Side-chain replacements in a minibinder against a Streptomyces DUF4262 protein

The chemical problem at this site was to cover exposed hydrophobic side chains while accommodating the charged groups among them. The target, a DUF4262 domain-containing protein from Streptomyces, offered a helical face mixing phenylalanine and leucines with acidic residues, next to loops bearing prolines, histidine, lysine and arginine.

Target sequence: MSEETPPATEPEDAFVPIAQDLNSCGLRCRLVFSAPLDEDPRWWRQLIVSGVPVGFLECEPDTDPATLAKDLAFHTQAAVLENLQAIEDSRAWPHCRAGHPHPMSLASDGEGQWPYWHCPKDRSYRWNVGDHPGNAGWRDAWVR

Starting sequence of the 88-residue minibinder: SYEELVEEVDKVAKKAEALAKKKGFELEYKLEGKIFKVRISKASNFKDLIEMFKDDVKLDGDDATFTFDEPVLAYYFLKRLKDRIGQQ

All structures and binding effects described here were predicted, not measured. Each variant was made from the best design so far, called the template. Target residues are labelled as such, and all others belong to the binder.

1. The first variant combined M52→D + D56→A. M52, in helix 2, rested on target P101, while the loop residue D56 formed a salt bridge with target K121. For this variant, predicted affinity fell relative to the template. No reliable bound arrangement emerged, so the new contacts were unknown. Putting a carboxylate beside a proline ring and removing a charge pair could each have hurt, and their effects could not be separated.

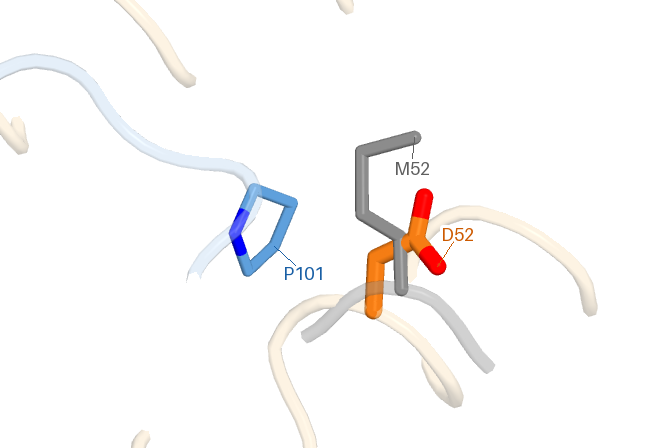
M52→D near target P101, with the old side chain in gray, the new one in orange and the target in blue. In every panel, a dashed line is a polar contact in that particular model; the text counts only contacts that most of the models share.

2. Y76→F removed the hydroxyl from a helix 3 tyrosine nestled among target L84, A92, H102 and P103. Taken on its own, the replacement appeared neutral for predicted binding, and the template was kept. Phenylalanine touched the same residues, and R80 gained a hydrogen bond to the backbone of target S90. The ring seemed able to do the packing without the hydroxyl.

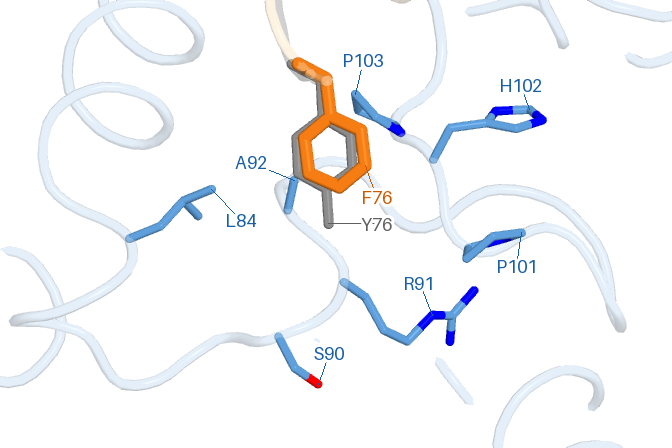
Y76→F among target L84, S90, A92, H102 and P103.

3. V72→L + Y76→I altered helix 3 where V72 lay against target S105 and Y76 sat between target L84 and the loop around target P103. The way I saw it, the pair was a large loss for predicted binding. The binder could not be placed with confidence. A branched isoleucine may have been a poor substitute for the flat ring, although crowding by the larger residue at 72 was also possible.

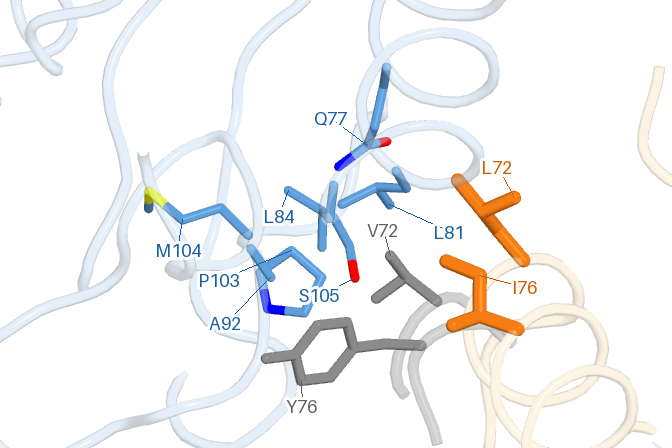
V72→L + Y76→I with target L81, L84, A92, P103 and S105.

4. Y76→L changed only the tyrosine that met target L84, A92, H102 and P103. Modelled affinity for the target dropped far below the template's, and the bound position was uncertain. Since phenylalanine had been tolerated, I inferred that hydrophobicity was not enough here. Spanning the target's helix and loops probably took the reach and flat face of an aromatic ring.

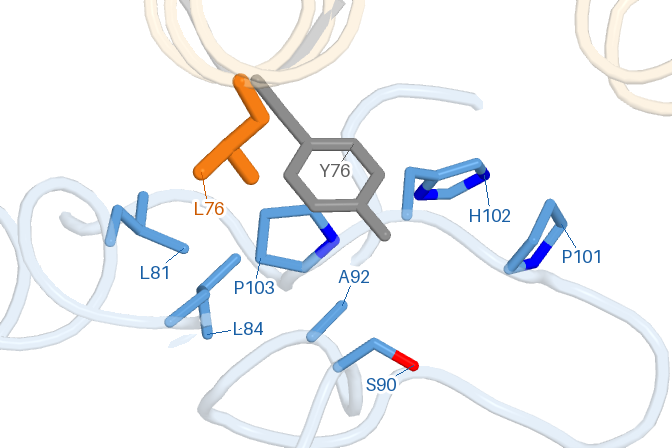
Y76→L laid onto the template's pose, near target L84, A92, H102 and P103.

5. Y76→L + D83→E paired that leucine with a longer acid farther along helix 3, where D83 only grazed target Q85. Taken together, the replacements appeared to disfavor binding strongly in the prediction. Again there was no dependable complex to inspect. Whatever extra reach glutamate offered, it apparently did not make up for the missing ring.

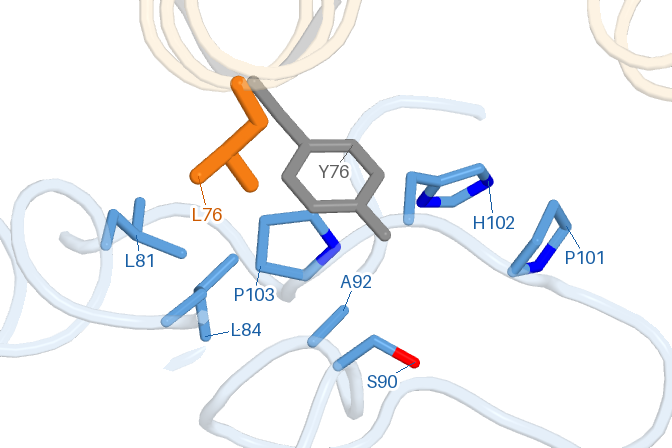
Y76→L from the paired variant, overlaid on the template's pose beside target L81, L84 and P103.

6. D55→K reversed the charge of a loop residue in marginal contact with target K121. I read the computed result as a loss for binding. The variant had no well-defined position on the target, but electrostatics offered a plausible reason: a lysine here could repel target K121 and weaken its attraction to neighboring D56.

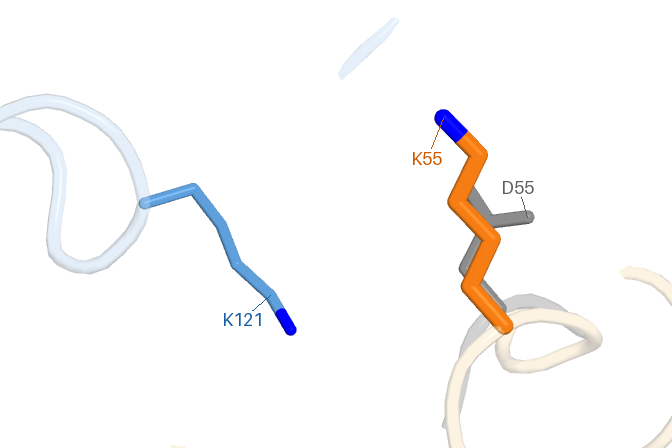
D55→K beside target K121.

7. Y76→L + Q87→M combined the leucine with a replacement near the end of helix 3, where Q87 brushed target Q85. For this variant, predicted affinity fell steeply, and the starting design remained the template. The modelling gave no trustworthy contacts. Y76→L alone had been enough for a large loss, so the result said little about methionine.

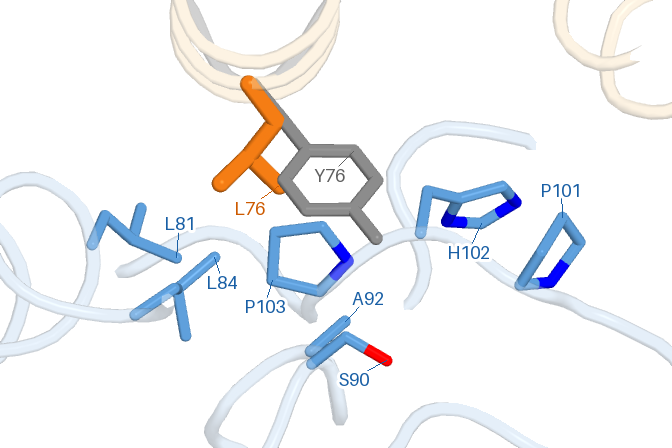
Y76→L superimposed on the template's pose, with target L84, A92, P101 and P103.

8. L5→A shortened a helix 1 side chain that leaned on target F74. By itself, it appeared to favor binding strongly in the model, and this variant became the template. Alanine still touched target F74, so the contacts did not explain the size of the gain. Perhaps leucine had been too bulky, and a methyl group let the helix settle more comfortably against the ring.

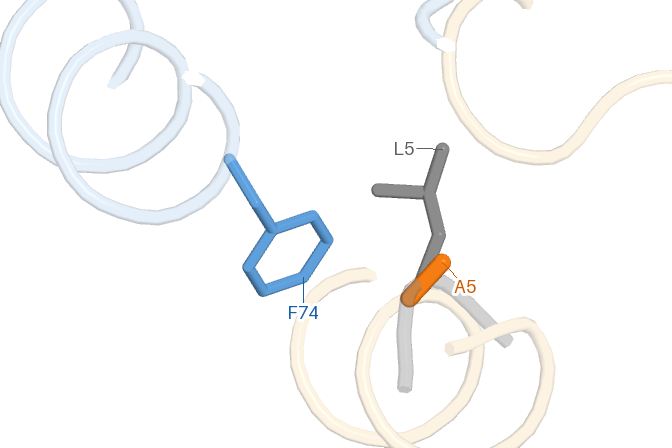
L5→A against target F74.

9. K79→A trimmed a helix 3 lysine that lay across target L81 and E82. To my eye this was a gain for predicted binding, and it was carried forward with A5. Alanine hardly reached those residues, but Y75 now met target A78 and hydrogen-bonded to its backbone, and Y76 reached target L81. E70 lost a hydrogen bond to target S105. Making room for the tyrosines may have been worth more than keeping a positive charge near target E82.

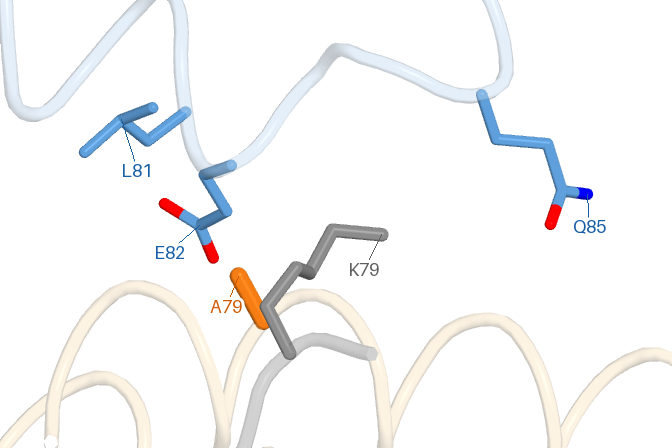
K79→A facing target L81, E82 and Q85.

10. E70→D took a methylene from a loop glutamate that touched target P120 and formed a salt bridge with target R123. Computed affinity fell sharply relative to the template. Aspartate kept the proline contact and hydrogen-bonded to target S105, but the salt bridge disappeared, as did a hydrogen bond from Q87 to target Q85. With the charge unchanged, the likely problem was the carboxylate's shorter reach.

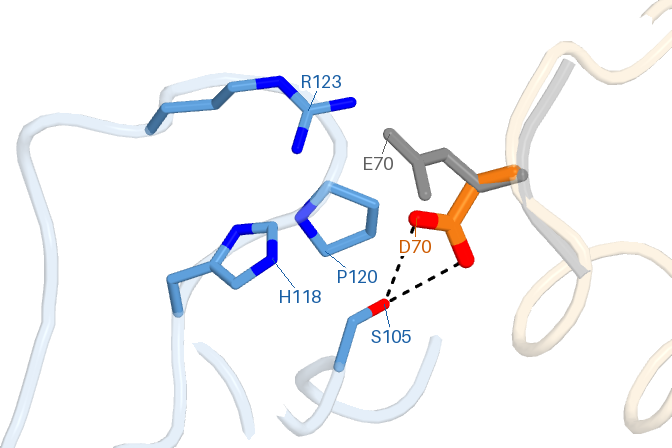
E70→D with target S105, H118, P120 and R123.

11. Y75→V + A79→R changed adjacent turns of helix 3. Y75 had covered target A78 and L81 and bonded to the former's backbone, while A79 skimmed target L81 and E82. As a pair, the replacements appeared to disfavor modelled binding. Valine retained only target L81, and arginine lay against target L81 and E82. Among other shifts, A5 left target F74 and Y76 left target L81. A long residue at 79 may again have interfered with packing, though valine could also have been responsible.

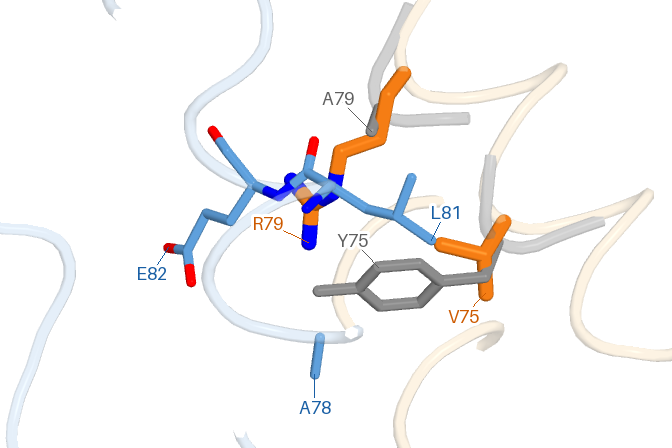
Y75→V + A79→R opposite target A78, L81 and E82.

12. L73→F + R80→V, also in helix 3, replaced a leucine resting on target H102 and P120 and an arginine just touching target L84. As I judged it, this was a major loss for predicted binding. Phenylalanine added contact with target K121, and valine had no lasting partner. The links from E70 to target R123 and from Q87 to target Q85 both broke, as they had with E70→D. The larger ring may have displaced the binder, but neither replacement was tested alone.

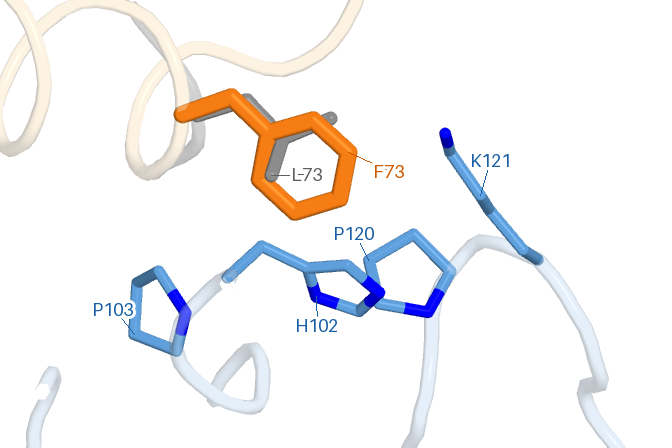
L73→F among target H102, P103, P120 and K121.

13. F77→L + A79→N changed a helix 3 phenylalanine with no persistent target contact and the alanine near target L81 and E82. For this variant, predicted affinity rose, and both replacements entered the template. Asparagine fitted against target L81 and E82, F53 met target H102, and E70 regained its hydrogen bond to target S105, while Y76 lost touch with target L81 and H102. A compact, neutral residue may have filled the space at 79 without crowding it, or L77 may have helped by adjusting the binder's own packing.

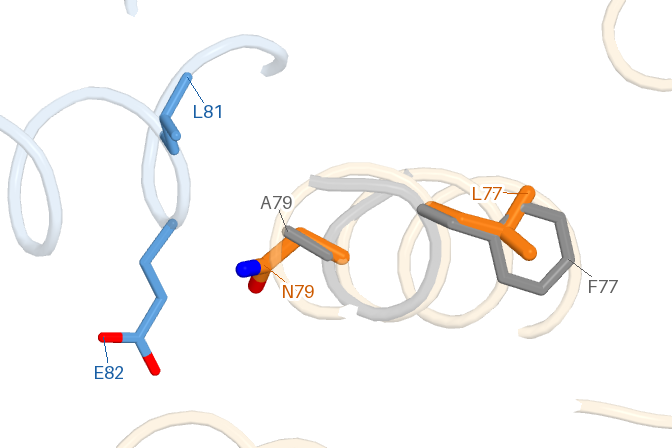
F77→L + A79→N with target L81 and E82.

14. E4→D + Y75→Q shortened a helix 1 acid that touched target F74 near the like charge of target D71, and replaced the tyrosine over target A78 and L81. Together they appeared neutral for computed binding, so the template stood. D4 kept the ring contact without the close approach to target D71. Q75 held target L81 but lost target A78, which E8 now touched while nearing the negative charge of target E82. Gains and losses may have cancelled, or both replacements may have mattered little.

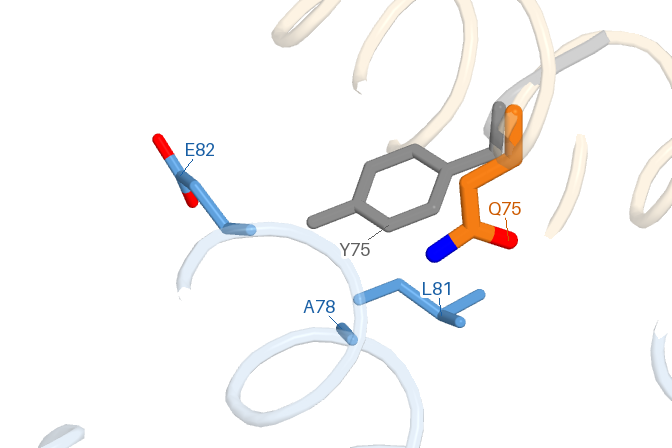
Y75→Q beside target A78, L81 and E82.

15. V57→A shrank a strand 3 residue that had no regular contact with the target. I saw it as a non-event for predicted binding, and it was not carried forward. Alanine likewise stayed clear of the target, which probably explained the indifference.

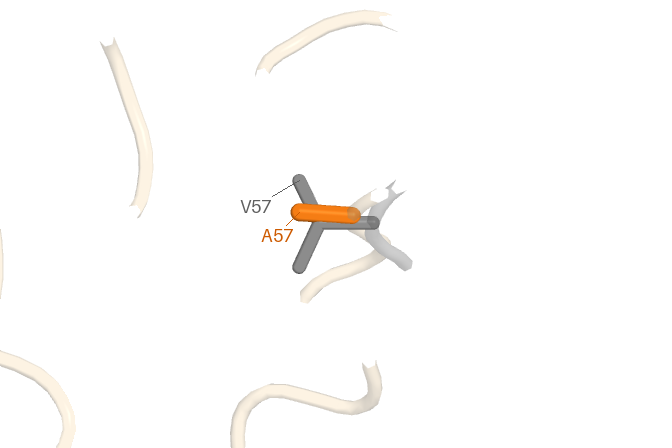
V57→A, with no target residue near enough to be drawn.

16. E8→D shortened a helix 1 glutamate lying against target F74. Expected affinity stayed about level, and the template was unchanged. Aspartate made only glancing contact with target F74 and A78, suggesting that the glutamate's packing had contributed little.

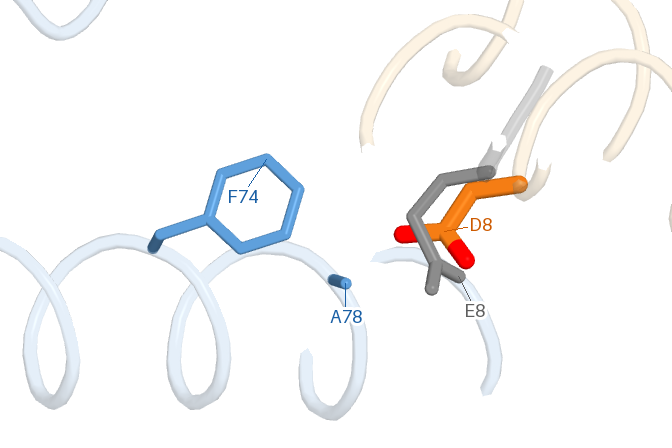
E8→D near target F74 and A78.

The best design was variant 13, which carried L5→A + F77→L + K79→N relative to the start. It ranked far above the starting design in predicted binding, and its interface was modelled with confidence.

Final sequence: SYEEAVEEVDKVAKKAEALAKKKGFELEYKLEGKIFKVRISKASNFKDLIEMFKDDVKLDGDDATFTFDEPVLAYYLLNRLKDRIGQQ

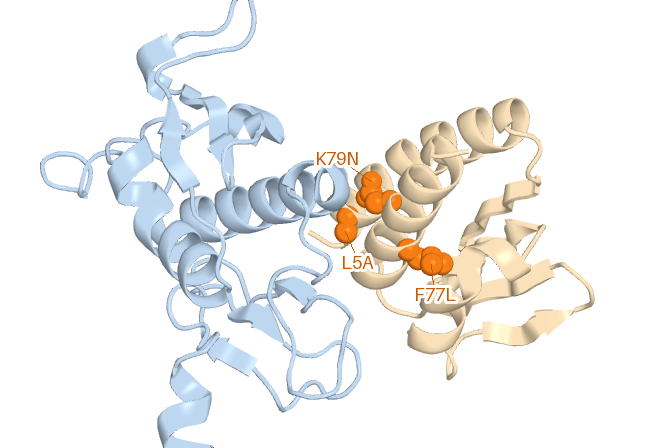
The whole final complex, with the target in pale blue, the binder in pale orange and side chains that differ from the start as orange spheres.

The predictions favored an interface built around helix 3. Its clearest requirement was an aromatic ring at 76, tyrosine or phenylalanine, against target L84, A92 and P103. V72 and L73 covered the nearby proline-bearing loops, and Y75 lay over target A78 and L81, although glutamine was tolerated there alongside E4→D. Facing the target's helix, the predictions preferred compact side chains: alanine at 5 against target F74, and alanine or asparagine at 79, the latter tested only with L77.

Around this core, the final model paired K15 with target E82 and D56 with target K121, rested M52 on target P101 and hydrogen-bonded Q87 to target Q85. Glutamate was strongly preferred to aspartate at 70, although its salt bridge with target R123 was not among the final contacts and so may not have been the whole reason. The predictions argued against an aliphatic residue at 76, leucine at 5, and lysine at 55 or 79. Less certainly, because the evidence came from paired replacements, they also discouraged extra bulk at 72 or 73 and arginine at 79.